# Fitting a helical minibinder to a DUF1997 protein

An oily protein surface poses a problem of shape: nonpolar side chains gain by burial only if they fit, while polar groups that give up water need other partners. The target here, a DUF1997 domain-containing protein from Synechococcus elongatus, presents such a surface, rich in leucine and phenylalanine, to a three-helix binder of 66 residues.

Target sequence: MLSQFAASQTVDLAINQPTARGLQDYLRQSQRIVYTLFNRDQLQVLGDDVYRFEMRPLQFFSLQLRPIVDLAVWTDEAGILQIQSRDCQLRGLDLLAARFQLDLEGELLAESSHHLTGEARLKVEVQMPPLLRLTPRPMLEAAGNALLKGVLLTIRQQIQRRLVEDYLLWSQESFCSSALPPQSN

Starting binder: DEERREARAFFAVLYAIARAFADDEDDDERARRVLRAFAEELVEPFAEGGNDEAVEFFSELLRELR

This is the structural model for those sequences.
């Protein structure tokens, strides 16, 4: 019997500082954004806009677990940054003991020169263990949805903290011009 | 035993998900609290139903998440 959990979360970022370069152009720097949001030591580029992210290992009871997620990240023709999961593994877990599927989707777009908006959607299907078979379904679903909401809030916080900072840095790095013509009045 | 192994695997999946994108100890502590809250919401029906095996499992789980 499969349990299904789902959550979504919006992102809304205001840029309070004037810059010479627009947010839409920044969102086309999809690989830079991936490196800003994730530790490079934990990333492997698989090609075709796909990145393998190996998260920090964890120990849980006697299990030594290594979570791995493959993410496709690209900016479409409309200038919208897209994030979609491709594969998710939990190495160190006996797949016969538990089966699960994770589906993460997200978008970021420049709504104006001062405003990024977006949404993330997370769905998880996991096989319910027999020990929990008597759990009321609405209670299980509410608890699982709250767990996924917490994950999305963590992602939102990382986006809010890291992207604004990187955008301001990027706009200055690319705007630096050692070859500017002499100024005239 | 097999039921216990399957329950541990279920919570291992949820713990890994709760830890997703946690990159420092403060974020890691939050992930543990989220999973503890999930577990605590589920244990009450089993305690009310007198399911000692499930209650014992949740006791082990909450200790592991401390």
């Amino acid at each position: 019997m499969l349990s299904q959990f789902a959550a979504s979360q919006t992102v809304d970022l205001a840029i309070n500082q004037p810059t010479a370069r627009g947010l839409q152009d920044y969102l086309r720097q999809s690989q830079r954004i991936v490196y800003t949001l994730f530790n490079r030591d934990q990333l492997q580029v698989l090609g075709d806009d796909v990145y393998r992210f190996e998260m920090r290992p964890l120990q849980f009871f006697s299990l030594q677990l290594r979570p791995i997620v493959d993410l496709a990240v690209w900016t479409d023709e409309a200038g919208i940054l897209q994030i979609q999961s491709r594969d998710c593994q939990l190495r160190g877990l006996d797949l016969l003991a538990a089966r699960f599927q994770l589906d993460l989707e997200g978008e970021l777009l420049a709504e104006s020169s001062h405003h990024l908006t977006g949404e993330a959607r997370l769905k998880v299907e996991v096989q319910m263990p027999p020990l929990l078979r008597l759990t009321p379904r609405p209670m299980l679903e509410a608890a699982g949805n709250a767990l996924l909401k917490g994950v999305l809030l963590t992602i939102r916080q990382q986006i809010q903290r890291r992207l604004v900072e990187d955008y301001l840095l990027w706009s200055q790095e690319s705007f630096c011009s050692s070859a500017l013509p002499p100024q005239s009045n | 035993d097999e039921e216990r192994r399957e329950a541990r695997a279920f919570f291992a999946v949820l713990y890994a998900i709760a830890r997703a994108f946690a990159d420092d100890e403060d974020d890691d502590e939050r992930a543990r609290r989220v999973l503890r809250a999930f577990a605590e919401e589920l244990v009450e029906p089993f305690a009310e139903g007198g399911n000692d095996e499930a209650v014992e499992f949740f006791s082990e789980l909450l200790r592991e998440l401390r």

All structures and binding outcomes here are computed, not measured. Each mutant is compared with the parent, the best design up to that point.

## 1. Position 45

Engineered into the parent, alanine in place of Pro45 is predicted to preserve binding. The proline, in binder helix 2, rests against target Pro136 and Met139, whereas alanine finds no lasting partner. Binder Glu41 now meets Met139, which may compensate. The parent stays.

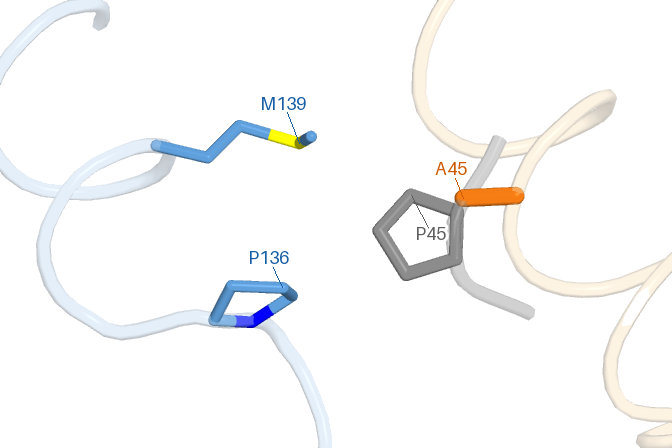
Alanine (orange, new) in place of Pro45 (gray, old), with target Pro136 and Met139 (blue). The close-ups each come from a single predicted structure, whose polar contacts are dashed; only those that persist from model to model count as bonds in the text.

## 2. Position 30

Predicted binding with glutamate in place of Arg30 is about the same. Both side chains only graze target Thr154 from helix 2, so the charge probably matters little. The edit is not kept.

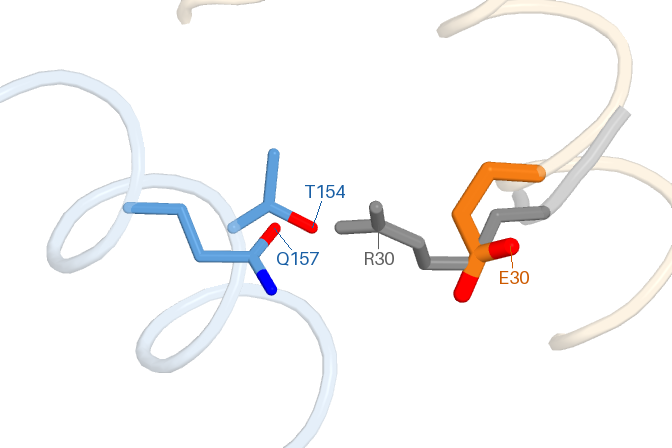
Glutamate in place of Arg30, with target Thr154 and Gln157.

## 3. Position 35

Judged against the parent, lysine in place of Leu35 confers greatly diminished predicted binding. The leucine, in helix 2, only brushes target Leu147, and the mutant cannot be placed reliably on the target. So slight a contact does not explain the loss; perhaps leucine supports the binder's own core, where a charge would be costly. Leu35 stays.

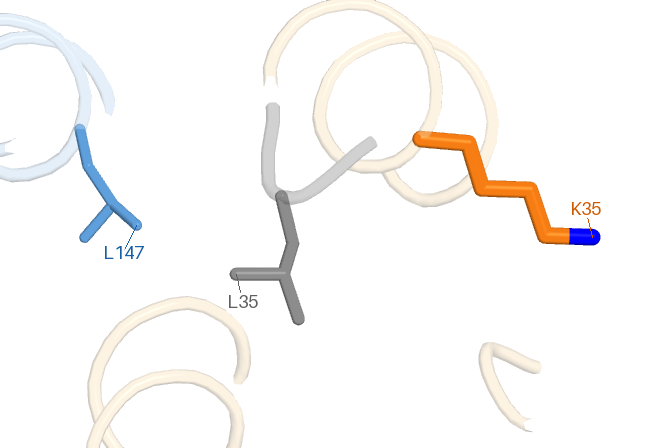
Lysine in place of Leu35, overlaid on the parent's pose, with target Leu147.

## 4. Positions 14 and 46

Glutamate in place of Leu14, with methionine in place of Phe46, is predicted to leave binding essentially unchanged. Glutamate still lies against target Phe5 from helix 1. Methionine, in helix 2, keeps the phenylalanine's contact with target Thr135 but loses Leu132. Neither original side chain seems indispensable, but the parent stands.

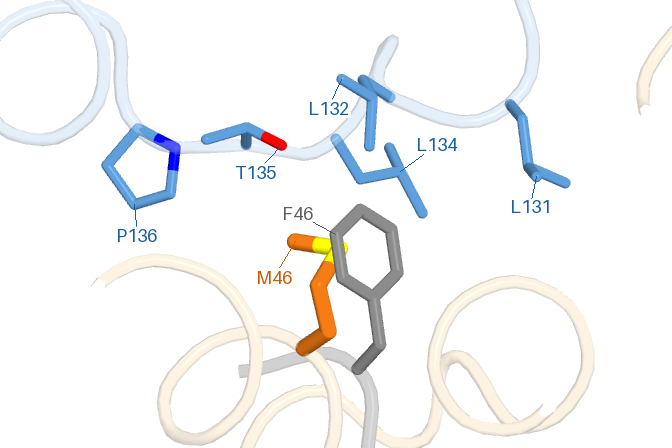
Methionine in place of Phe46, with the target loop from Leu131 to Pro136.

## 5. Position 12

The mutant with glycine in place of Ala12 is, as modelled, seemingly no different as a binder. Removing the methyl group from helix 1 leaves only a glancing contact with target Phe60, while binder Val13 gains one with target Leu90. The methyl apparently contributes little, and the edit is set aside.

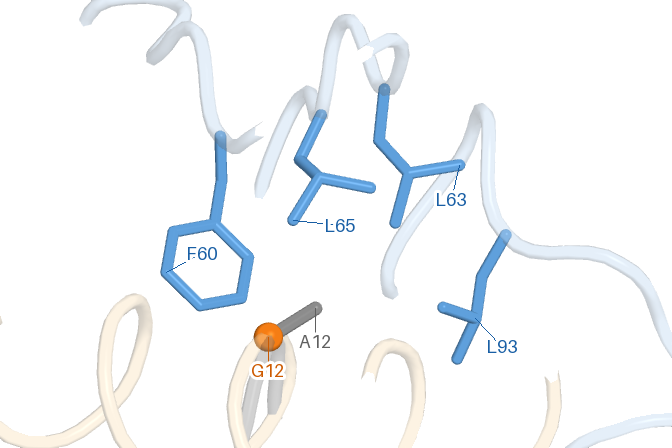
Glycine in place of Ala12, with target Phe60, Leu63, Leu65 and Leu93.

## 6. Positions 10 and 11

With arginine in place of Phe10 and leucine in place of Phe11, predicted affinity decreases sharply. In the parent, these helix 1 rings cover target Val126, Pro129, Leu132 and Phe60. Arginine retains Val126 and Pro129 and hydrogen-bonds to the backbone of target Gln127, but loses Leu132. Leucine scarcely reaches Phe60 or Leu132, and the binder shifts. Lost aromatic packing is a likely cause, though the blame cannot be divided. Both edits are dropped.

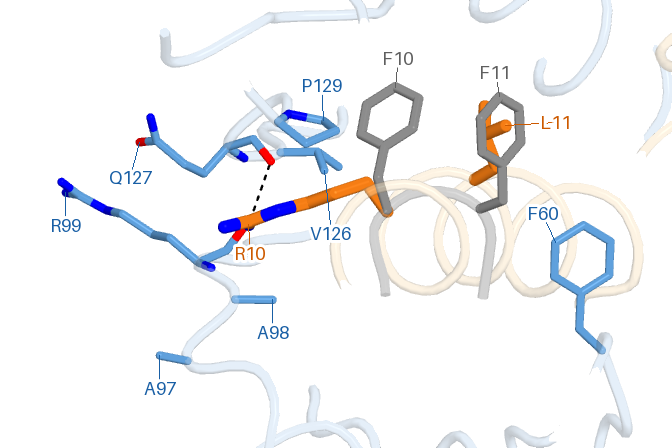
Arginine and leucine in place of Phe10 and Phe11, with target residues including Phe60, Val126, Gln127 and Pro129.

## 7. Positions 12 and 28

Introduced together, arginine in place of Ala12 and glutamate in place of Asp28 preserve predicted binding. Arginine reaches beyond alanine's contact with target Phe60 to Leu63, Leu65 and Leu93, and hydrogen-bonds to the backbone of Phe60 and Phe61. In helix 2, however, glutamate loses aspartate's salt bridge to target Arg56. Gains and losses may cancel, and neither edit is kept.

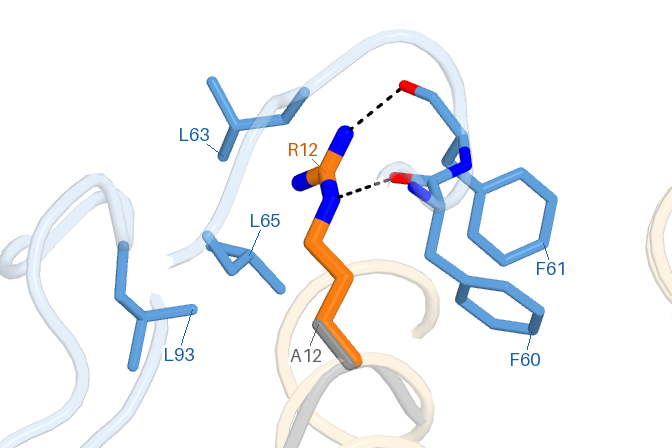
Arginine in place of Ala12, with target Phe60, Phe61, Leu63, Leu65 and Leu93.

## 8. Positions 6 and 57

Binding with arginine in place of Glu6 and tyrosine in place of Phe57 is predicted to be weaker. In helix 1, arginine keeps target Pro130 and trades contact with Ala97 for a hydrogen bond to the Leu96 backbone. In helix 3, tyrosine meets target Leu131 just as phenylalanine does. These contacts offer no clear explanation, and either edit could be responsible. The parent stays.

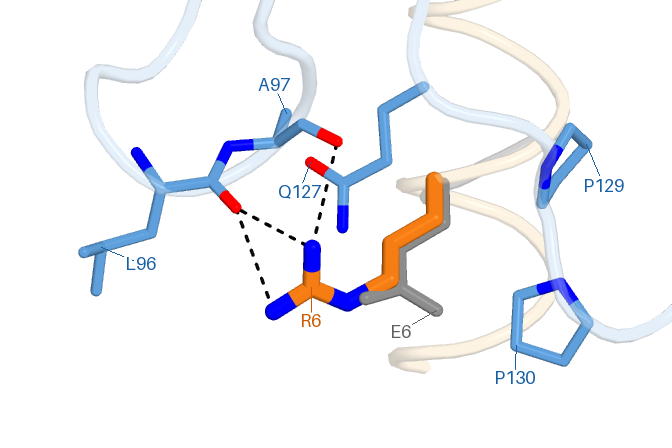
Arginine in place of Glu6, with target residues including Leu96, Ala97 and Pro130.

## 9. Positions 34 and 53

Relative to the parent, leucine in place of Val34 with aspartate in place of Glu53 confers improved predicted binding. Valine, in helix 2, touches target Leu147; the longer leucine lies against Gly150 and Val151 instead. Glycine leaves room on a helix surface, which leucine plausibly fills. In helix 3, aspartate largely withdraws from target Leu131. Neither edit is tested alone, and both enter the new parent.

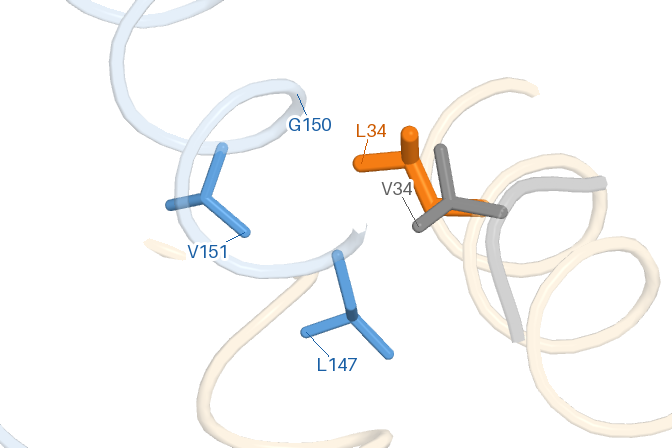
Leucine in place of Val34, with target Leu147, Gly150 and Val151.

## 10. Positions 3 and 8

Asparagine in place of Glu3, with glutamate in place of Arg8, is predicted to leave binding much as it is. Asparagine gives up the salt bridge to target Arg133 and most contact with Pro130, while glutamate, like arginine, leans on target Phe61. These charges near the start of helix 1 seem dispensable, perhaps because water competes for them. Neither edit advances.

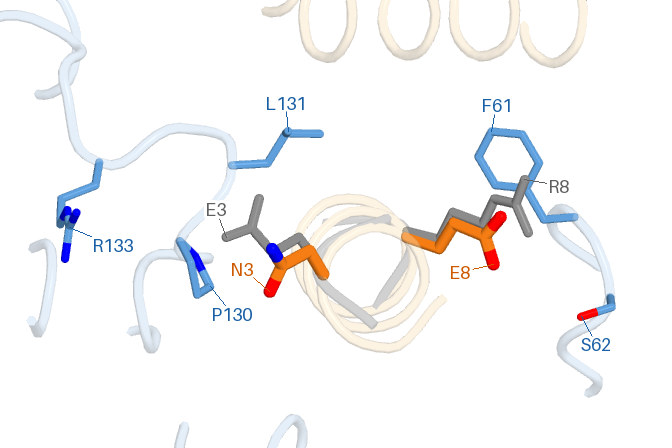
Asparagine and glutamate in place of Glu3 and Arg8, with target residues including Phe61, Pro130 and Arg133.

## 11. Positions 13 and 25

Modelled with the target, the mutant with isoleucine in place of Val13 and aspartate in place of Glu25 appears to bind like the parent. Isoleucine keeps valine's contacts with target Phe100 and Val126 and adds Leu93, without evident benefit. Neither acid at position 25, in helix 2, engages the target consistently. The parent remains.

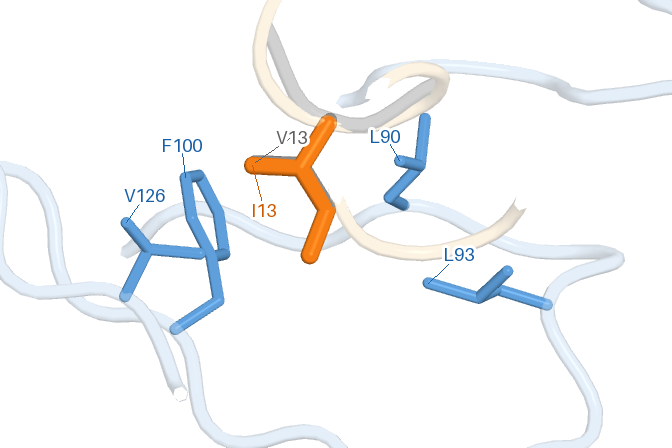
Isoleucine in place of Val13, with target Leu90, Leu93, Phe100 and Val126.

## 12. Positions 12 and 46

With isoleucine in place of Ala12 and leucine in place of Phe46, predicted affinity is maintained. Isoleucine adds target Phe61 and Leu65 to Phe60, but binder Phe11 loses Phe60, suggesting that packing is merely redistributed. Leucine meets target Leu131 instead of Leu132 and Thr135. The edits are not retained.

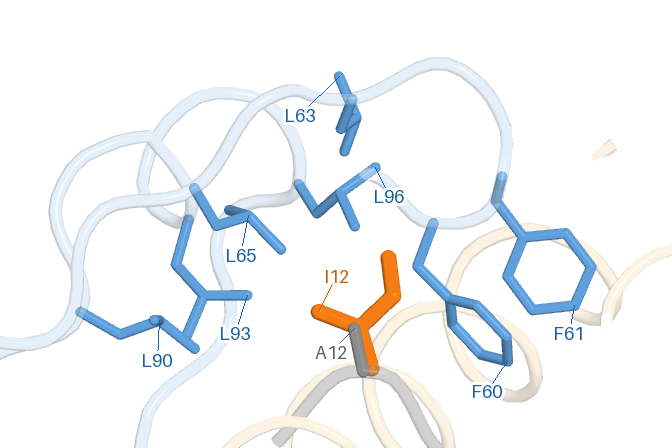
Isoleucine in place of Ala12, with target residues including Phe60, Phe61 and Leu65.

## 13. Positions 13 and 16

Built into the parent, threonine in place of Val13 and serine in place of Ala16 are predicted to preserve binding. Threonine keeps target Phe100 but loses Val126; serine keeps target Leu90 and adds Pro67. This stretch of helix 1 apparently tolerates small hydroxyl-bearing side chains. The parent is unchanged.

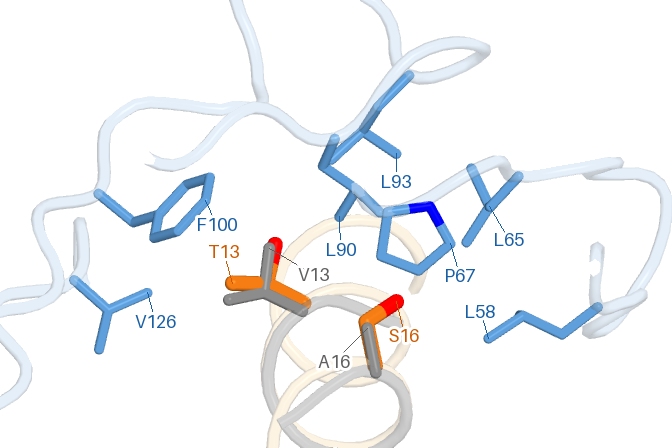
Threonine and serine in place of Val13 and Ala16, with target residues including Pro67, Leu90, Phe100 and Val126.

## 14. Position 46

Predicted binding with histidine in place of Phe46 is stronger. Histidine keeps the ring's packing against target Leu132 and Thr135, adds Leu134, and hydrogen-bonds to the backbone of Leu132 and Leu134. Binder Asn51 also gains a hydrogen bond to the backbone of target Leu131. Even a hydrophobic loop has polar backbone groups, and satisfying them probably gives histidine an advantage that phenylalanine, methionine and leucine lack. This mutant becomes the parent.

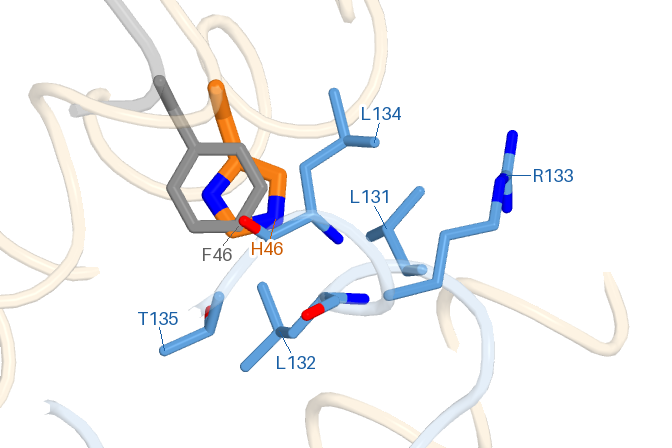
Histidine in place of Phe46, with the target loop from Leu131 to Thr135.

## 15. Positions 14 and 20

Compared with the parent, methionine in place of Leu14 and leucine in place of Ala20 confer improved predicted binding. Methionine keeps target Phe5 and extends to Leu147. In the loop after helix 1, alanine touches only target Met55, whereas leucine also reaches Leu102, Leu122 and Val151. Filling this nonpolar hollow is a plausible source of the gain, although methionine's share is unknown. Both edits carry forward.

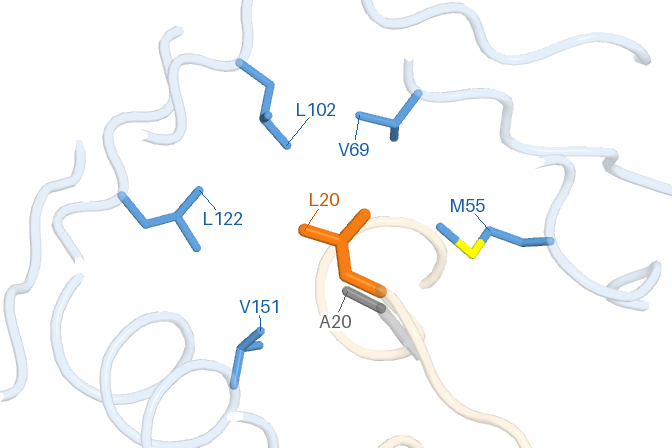
Leucine in place of Ala20, with target Met55, Val69, Leu102, Leu122 and Val151.

## 16. Positions 30 and 53

Isoleucine in place of Arg30, with glutamate in place of Asp53, is predicted to leave binding about level. Arginine packs against target Thr154 in this parent, while isoleucine only skims it. Either acid makes marginal contact with target Leu131. Restoring glutamate at no apparent cost hints that Leu34 drives the gain in mutant 9, though the accompanying edit prevents a clean test. The parent stays.

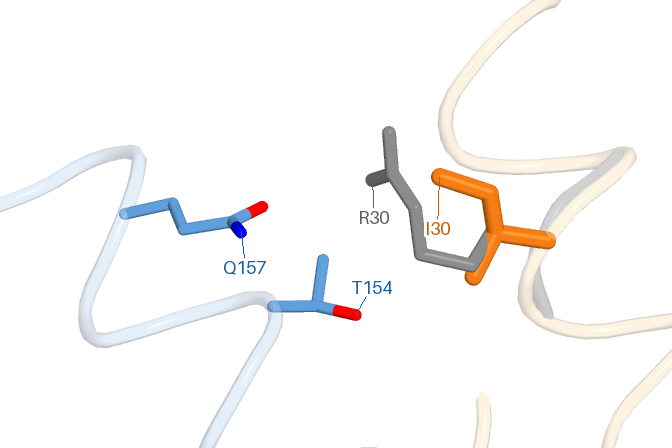
Isoleucine in place of Arg30, with target Thr154 and Gln157.

## The resulting design

The best design is mutant 15, which differs from the start by Met14, Leu20, Leu34, His46 and Asp53. Its modelled interface is confident, and its predicted binding is far stronger than the starting binder's.

Final binder: DEERREARAFFAVMYAIARLFADDEDDDERARRLLRAFAEELVEPHAEGGNDDAVEFFSELLRELR

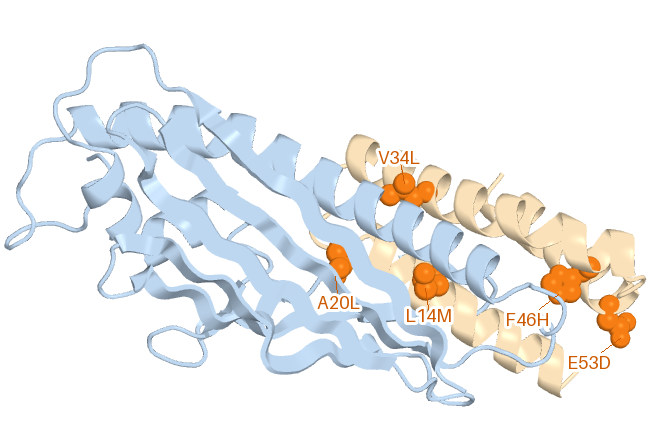
The final complex, with the target pale blue, the binder pale orange and the changed side chains as orange spheres.

## What this target wants

The predictions favor a broad nonpolar face. Binder Phe10 and Phe11, best kept as a pair, cover target Phe60, Val126, Pro129 and Leu132. Binder Phe21 sits among target Phe53, Leu104 and Ile155, and binder Phe38 lies along the target helix at Ala143 and Leu147, though neither ring is tested by an edit.

They also favor longer nonpolar side chains where there is room: leucine at position 20 toward target Leu102 and Leu122, with methionine at 14, and leucine at 34 over target Gly150 and Val151. At position 46 they favor histidine, which both packs against the target loop and hydrogen-bonds to its backbone.

Binder positions 3, 8, 12, 13, 16, 25, 30, 45 and 53 appear tolerant, and extra contacts at 12 or 13 bring no predicted gain. The changes to avoid, by these predictions, are lysine at 35, arginine at 10 with leucine at 11, and arginine at 6 with tyrosine at 57.